# Tuning a minibinder against an EAL domain protein

The target is an EAL domain protein from Escherichia coli.

Target sequence: MDNDFVSADRLMRALSNGEFEPYLQPVVSASDLTVSGAELLVRWHMPAGEIIPPAYFINRVESAGLLLPLTEKILNRAVAGLSEVKAMLPRDFRLAVNVAPDTSECEFTQMCLALAWFWR

Starting minibinder, 74 residues: MTIFEQAKELFKNLIENNFGVDIKIEDVELSDEPDDEEFDEETGETYDSYPGSITYIDEDGEEQTFYFTVNVKQ

This is the structural model for those sequences.
């Protein structure tokens, strides 16, 4: 059942209000247990204080055609944060980003049909 | 434009805008073949991992590489 608090209008307002936050989850090298990179995740920080993982909203973001602008905003904020500490990053640091597979007739639209990187 | 082409352009712009003055982007690559799989233990879903990189000349004239991976749900 669609609980409709996830309407396209609500999602656009959430995006405009900066309610979606980037999270970086460290990736550790198994060989020496050092940080080798990070995975970019997203969380929705609702005004009432709830923090919502992507499983509850990412399909709706995709259906509303907002996946690309959300991804651009979140990724830009994450890379800006990384640039502030780039001298401290390992030389082979790797940022992982998750995307949906392409399943429609338009290649861009196909990528919007499935969750890939926000659901984790 | 494919999401792969969009991802390449996006990462190029991010590095240009954030990684310092006087950098020069030399190359932007994103493989169209995966080199690994990722498994999400919570959902049981599998992703194909596509490696990418941006090669640039930093403000000291040194060649640097920023690595990224695009994980695409199977």
């Amino acid at each position: 059942m669609d609980n409709d608090f996830v309407s396209a209008d609500r999602l656009m307002r959430a995006l405009s209000n900066g309610e979606f936050e980037p999270y970086l989850q460290p990736v550790v090298s198994a060989s020496d247990l050092t940080v080798s990179g990070a995975e970019l995740l997203v969380r929705w920080h609702m005004p009432a204080g709830e923090i919502i993982p992507p499983a509850y909203f990412i399909n709706r973001v995709e259906s509303a055609g907002l996946l690309l602008p959300l991804t651009e905003k979140i990724l830009n904020r994450a890379v800006a944060g990384l640039s502030e500490v780039k001298a401290m990053l390992p030389r082979d640091f790797r940022l992982a980003v998750n995307v949906a597979p392409d399943t429609s007739e338009c290649e861009f639209t196909q990528m919007c049909l499935a969750l890939a990187w926000f659901w984790r | 434009m494919t999401i792969f082409e969009q991802a390449k352009e996006l990462f190029k712009n991010l590095i240009e805008n954030n990684f310092g003055v006087d950098i020069k982007i030399e190359d932007v690559e994103l493989s169209d073949e995966p080199d690994d799989e990722e498994f999400d233990e919570e959902t049981g879903e599998t992703y194909d991992s596509y490696p990418g990189s941006i090669t640039y000349i930093d403000e000291d004239g040194e060649e640097q590489t920023f690595y990224f991976t695009v994980n695409v749900k199977q």

Every structure and binding effect here is inferred by computation, not observed.

The binder's fourth strand runs alongside the target's Leu95 to Val99, pairing backbone to backbone. Its first helix lays Leu10, Phe11, Leu14, Asn18 and Phe19 against the target, mostly along the helix spanning Leu75 to Lys86. Each mutant is built on and compared with the template, the best design so far.

## 1. Position 69

We begin with isoleucine in place of Thr69, a fourth-strand residue that hydrogen-bonds to the target's Arg94, rests against Arg94 and Ala96, and pairs with Leu95 and Val97. The model says this greatly weakens the interface. No reliable pose emerges. Isoleucine keeps the branched shape but lacks the hydroxyl, so the polar link to Arg94 probably matters.

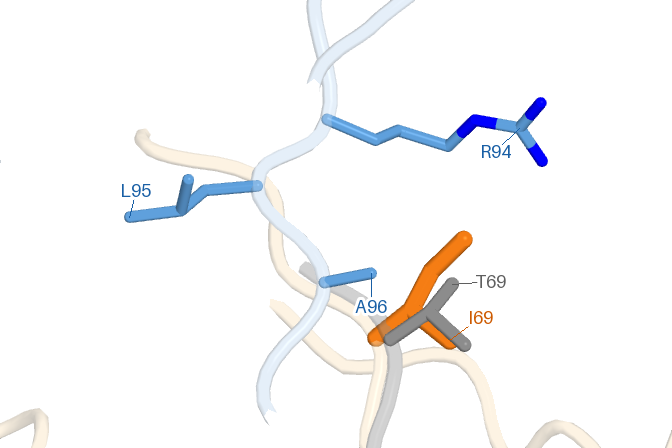
Isoleucine in place of Thr69 near Arg94, Leu95 and Ala96, with the old side chain gray, the new orange and target residues blue. Dashes in these pictures mark polar contacts in a single prediction; the text follows the consensus of the predictions, so the two can differ.

## 2. Position 66

Phe66, on the same strand, leans on the target's Leu95. If the binder is given tyrosine here, it is predicted to bind far worse. The model cannot place it with confidence, perhaps because the added hydroxyl is costly to bury beside leucine.

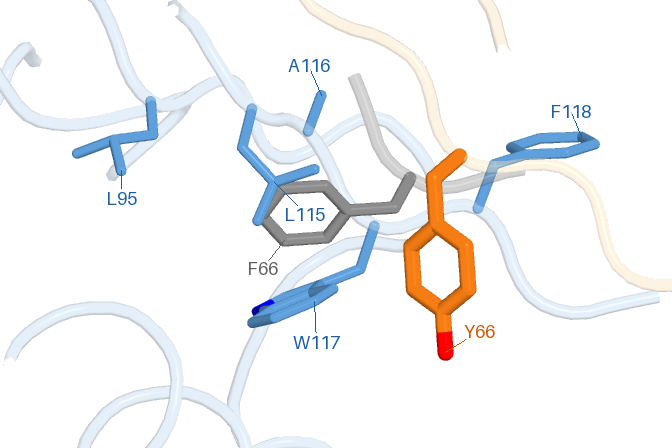
Tyrosine in place of Phe66, with the target's Leu95 and Leu115 to Phe118.

## 3. Position 18

The binder is altered by histidine in place of Asn18, a first-helix residue that touches the target's Val79 and Ala80 and makes a backbone hydrogen bond to Ser83. Its predicted grip loosens sharply. Without a dependable pose, we can only suspect that the ring sits awkwardly against the target's helix.

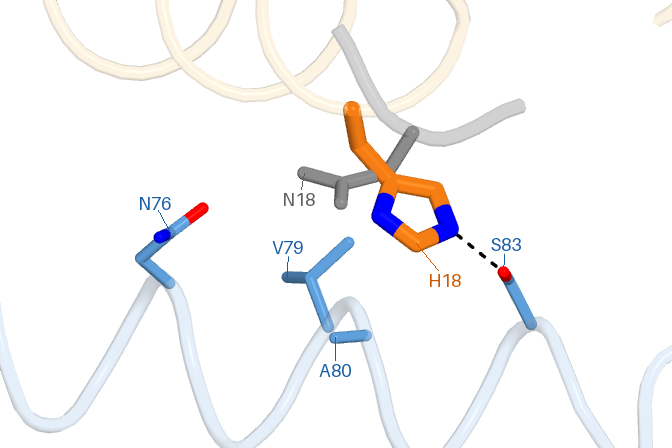
Histidine in place of Asn18, with the target's Asn76, Val79, Ala80 and Ser83.

## 4. Position 72

Val72, late in the fourth strand, contacts the target's Val99 and Pro101. Were the binder to take phenylalanine here, the expected result would be better binding, and this mutant becomes the template. The ring touches only Val99, and the binder's Phe19 loses a backbone hydrogen bond to the target's Lys86, so the contacts do not explain the gain.

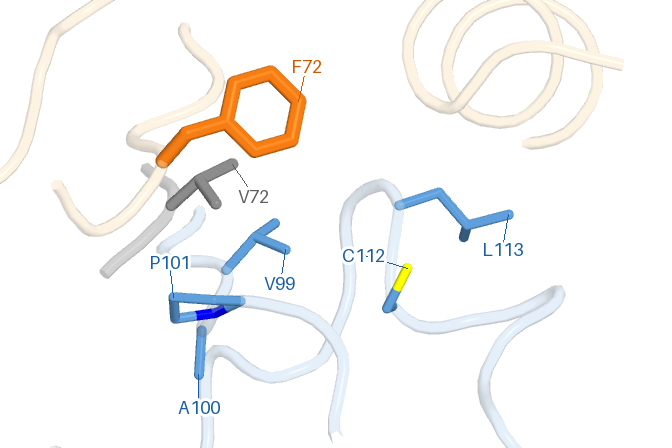
Phenylalanine in place of Val72, with the target's Val99 to Pro101, Cys112 and Leu113.

## 5. Position 18

Next comes histidine in place of Asn18 on this template, where the asparagine adds a hydrogen bond to the target's Asn76 to its earlier contacts. The model says the interface is much weakened. Again no pose is trustworthy; the compact amide may simply suit this spot better.

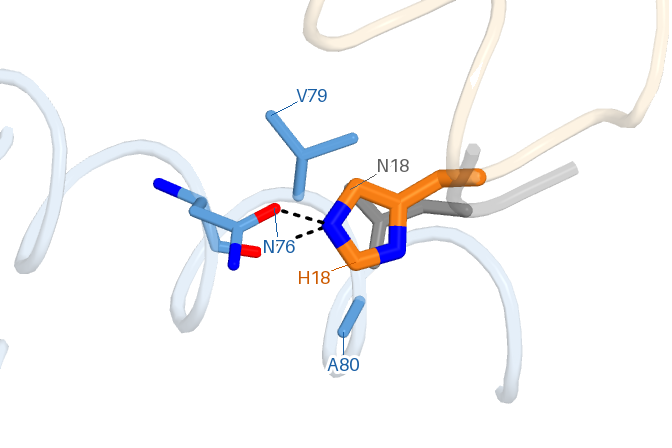
Histidine in place of Asn18, beside the target's Asn76, Val79 and Ala80.

## 6. Position 63

Glu63, on the fourth strand, has no lasting contact with the target. Given lysine in its place, the binder is predicted to bind worse. Lysine makes no lasting contact either, and the binder's Phe19 regains its bond to the target's Lys86. The contacts offer no explanation, though reversing a charge could act indirectly.

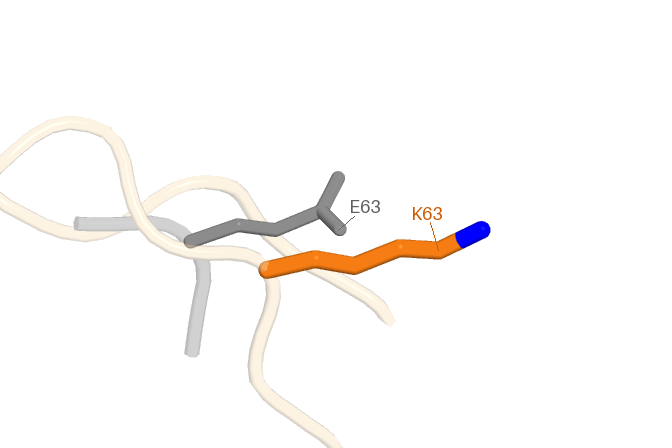
Lysine in place of Glu63, with no target residue near enough to draw.

## 7. Position 70

The binder is altered by isoleucine in place of Val70, which lies against the target's Val99. Its computed grip tightens, and the mutation is carried forward. The pose shifts, with Ile70 still on Val99. The extra carbon plausibly fills this nonpolar space better while keeping the branching that strands favor.

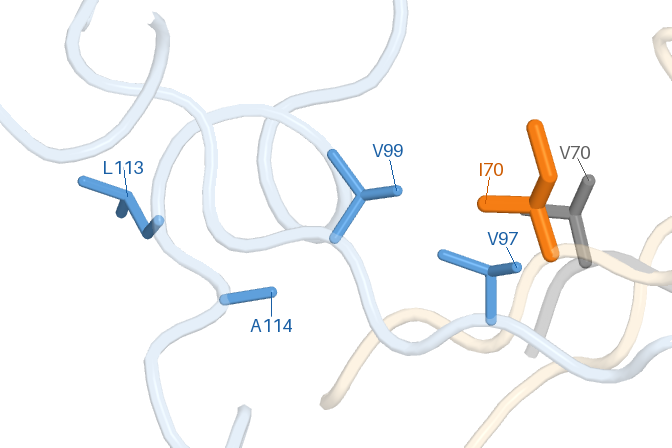
Isoleucine in place of Val70, with the target's Val97, Val99, Leu113 and Ala114.

## 8. Positions 6 and 18

This mutant has leucine in place of Gln6, which now has no persistent target contact, and glycine in place of Asn18, which bonds to the target's Asn76 and touches Val79 and Ala80. Were the binder to take both, the expected result would be a large loss of binding. No credible pose results. Glycine removes the amide and tends to destabilize helices, but the two mutations cannot be separated.

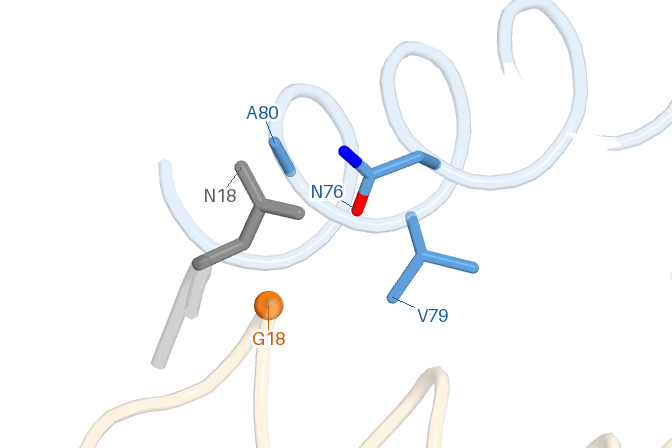
Glycine in place of Asn18, with the target's Asn76, Val79 and Ala80.

## 9. Positions 32 and 67

Here we have glycine in place of Asp32, a loop residue without regular target contact, and aspartate in place of Tyr67, which lies on the target's Asp92 and Arg94 and pairs with Leu95. The model says the combination severely weakens the interface, leaving the pose uncertain. Losing the ring and putting a negative charge near Asp92 could be responsible, although the glycine may contribute.

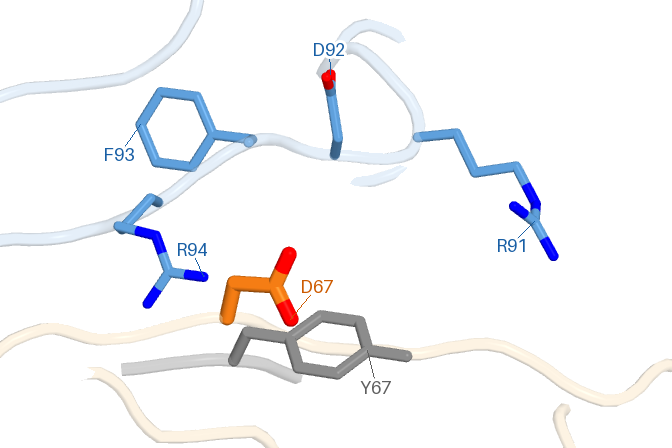
Aspartate in place of Tyr67, with the target's Arg91 to Arg94.

## 10. Position 10

Leu10, in the first helix, meets the target's Leu75. If the binder is given asparagine there, it is expected to bind much less well. The model finds no convincing placement, presumably because a polar amide is a poor partner for leucine.

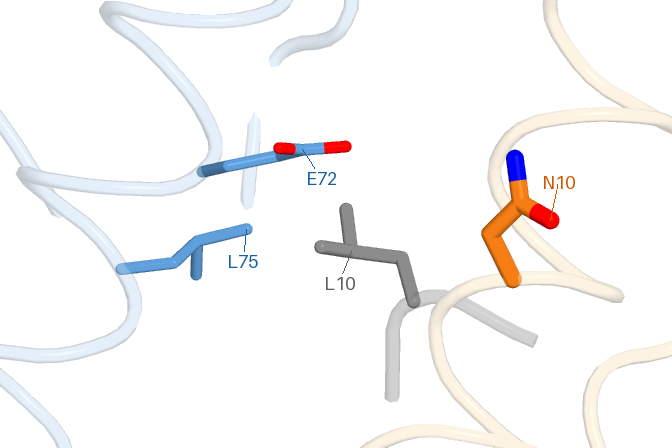
Asparagine in place of Leu10, overlaid on the earlier pose, with the target's Glu72 and Leu75.

## 11. Position 18

The Ile70 template is altered by histidine in place of Asn18, whose target partners remain Asn76, Val79 and Ala80. The predicted grip loosens, though less drastically than before. Histidine keeps those contacts and adds a backbone hydrogen bond to Ser83, while the binder's Glu42 gains a salt bridge to the target's Arg43. So the ring can fit, and the contacts do not reveal why asparagine is preferred.

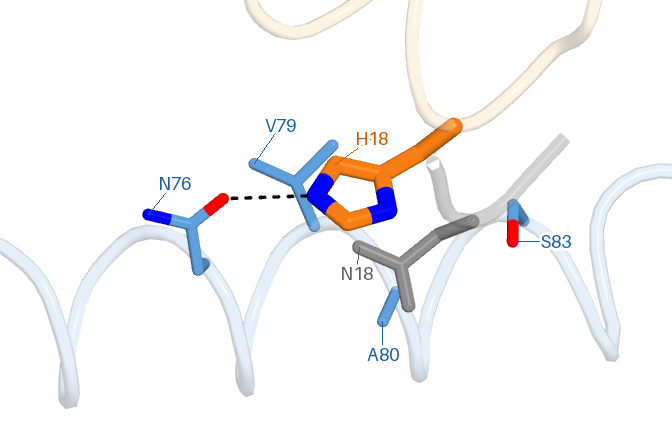
Histidine in place of Asn18, against the target's Asn76, Val79, Ala80 and Ser83.

## 12. Position 72

Phe72 now touches the target's Val99 and Pro101. Were the binder to take valine back in its place, the modelled result would be improved binding, so this becomes the template. The pose shifts and Val72 touches only Pro101. Phenylalanine is favored alongside Val70, and valine alongside Ile70, which suggests that the best size here depends on the neighboring packing.

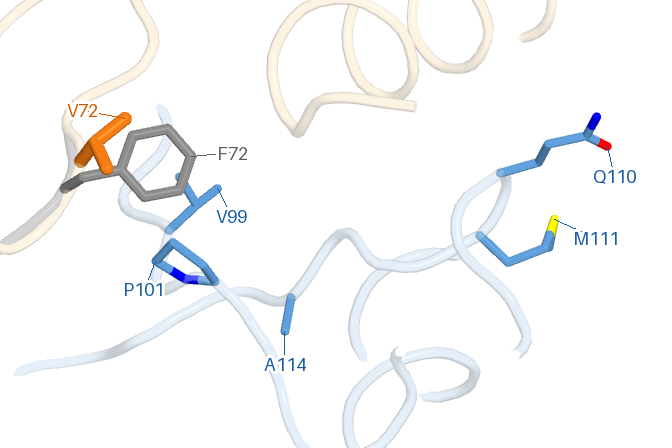
Valine in place of Phe72, with the target's Val99, Pro101, Gln110, Met111 and Ala114.

## 13. Positions 3 and 54

This mutant carries phenylalanine in place of Ile3, a first-helix residue touching the target's Val99, and valine in place of Ile54, a third-strand residue with no sustained target contact. The model says the pair strengthens the interface, and both are kept. Phe3 holds Val99 and also reaches Leu115, Ala116 and Trp117, while Val54 still makes no regular contact. The wider nonpolar coverage is the likelier cause, but neither mutation is tested alone.

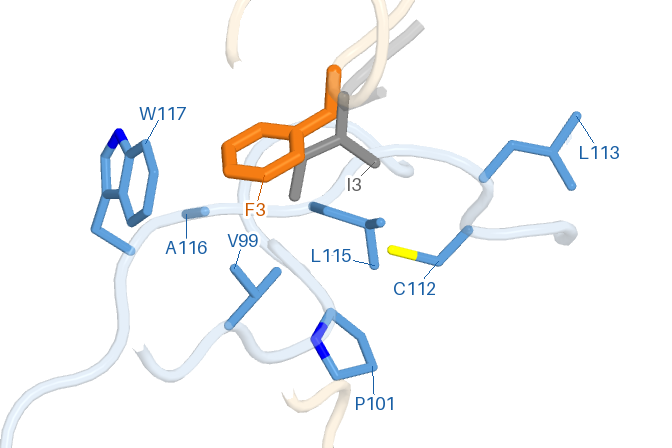
Phenylalanine in place of Ile3, with target residues including Val99, Leu115, Ala116 and Trp117.

## 14. Positions 3 and 40

Phe3 covers that patch, and the binder's second-strand Asp40 forms a salt bridge with the target's Arg120. Given leucine in place of Phe3 and serine in place of Asp40, the binder is predicted to bind far worse. The pose moves: Leu3 meets the target's Cys112 instead, and Ser40 hydrogen-bonds to its Glu39. The binder's Phe11 trades the target's Val97 for Leu75, Leu14 leaves Val79, and Glu42 picks up Leu41 and Arg43. Losing the ring, the charge or both could explain the decline.

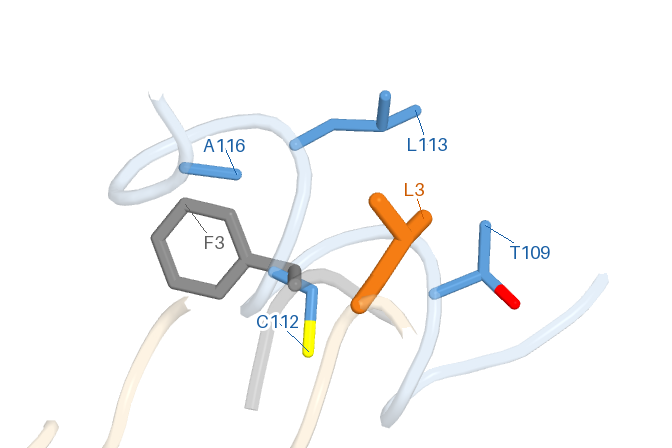
Leucine in place of Phe3, with the old binder overlaid on the new pose, near the target's Thr109, Cys112, Leu113 and Ala116.

## 15. Positions 3 and 11

The binder is altered by valine in place of Phe3, on the same patch, and tyrosine in place of Phe11, which rests on the target's Val97. Its predicted grip is greatly loosened. In the shifted pose, Val3 has no stable contact and Tyr11 only grazes the target's Leu75 and Val97. The binder's Leu10 also loses the target's Trp117, and Asp40 loses Arg120. Valine may be too short, the hydroxyl unwelcome, or both.

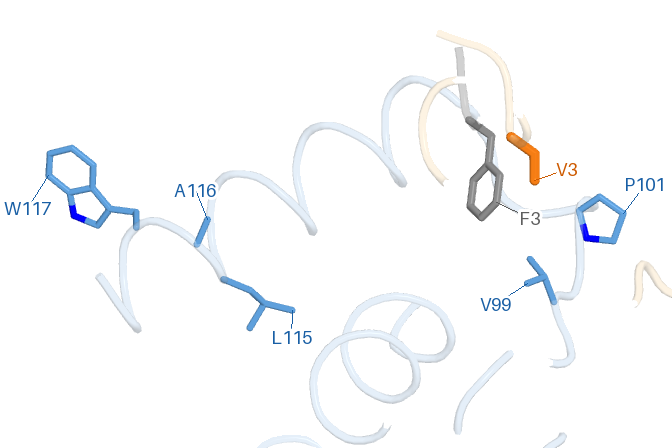
Valine in place of Phe3, with the target's Val99, Pro101 and Leu115 to Trp117.

## 16. Position 68

Phe68, on the fourth strand, makes a backbone hydrogen bond to the target's Arg94. Were the binder to take glutamate here, the predicted result would be a steep loss of binding. No pose is well supported. That bond alone does not explain it; the ring may help hold the binder's own fold together.

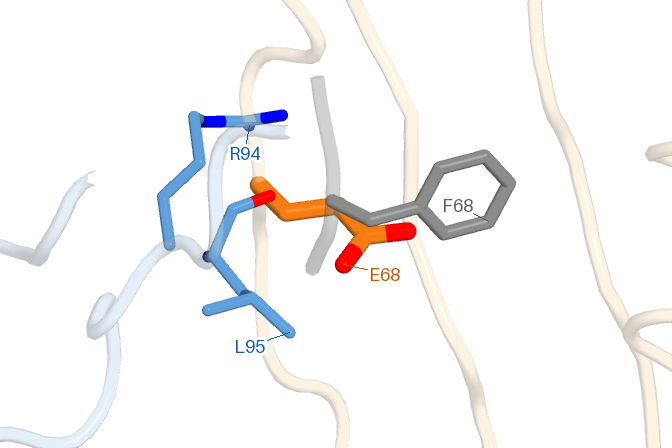
Glutamate in place of Phe68, overlaid on the earlier pose, with the target's Arg94 and Leu95.

## The resulting design

The best design is mutant 13, which differs from the start by Phe3, Val54 and Ile70. It is predicted to bind far better than the starting design, with a confidently modelled interface.

Final sequence: MTFFEQAKELFKNLIENNFGVDIKIEDVELSDEPDDEEFDEETGETYDSYPGSVTYIDEDGEEQTFYFTINVKQ

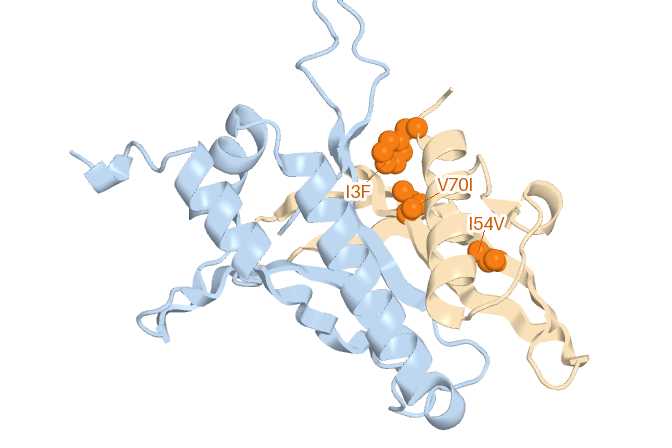
The final complex, target pale blue and binder pale orange, with side chains that differ from the start as orange spheres.

## What this target wants

The predictions favor a binder strand paired with the target's Leu95 to Val99. Along that strand, they prefer phenylalanine at 66 against the target's Leu95, threonine at 69 beside Arg94, and isoleucine at 70 against Val99 and Trp117. Phe68 is worth keeping, as probably is Tyr67, and valine suits 72 once Ile70 is present.

On the binder's helix, they favor leucine at 10 against the target's Leu75 and asparagine at 18 beside Asn76. Phe3 over the target's Leu115 to Trp117, Phe11 on Val97 and the Asp40 salt bridge to Arg120 also look useful, though each is changed only alongside another mutation. The binder's Leu14 and Phe19 contact the target's helix but go untested.

The predictions argue against polar groups at binder positions 10, 66 and 68, isoleucine at 69, histidine at 18 and lysine at 63, and more tentatively against shrinking Phe3.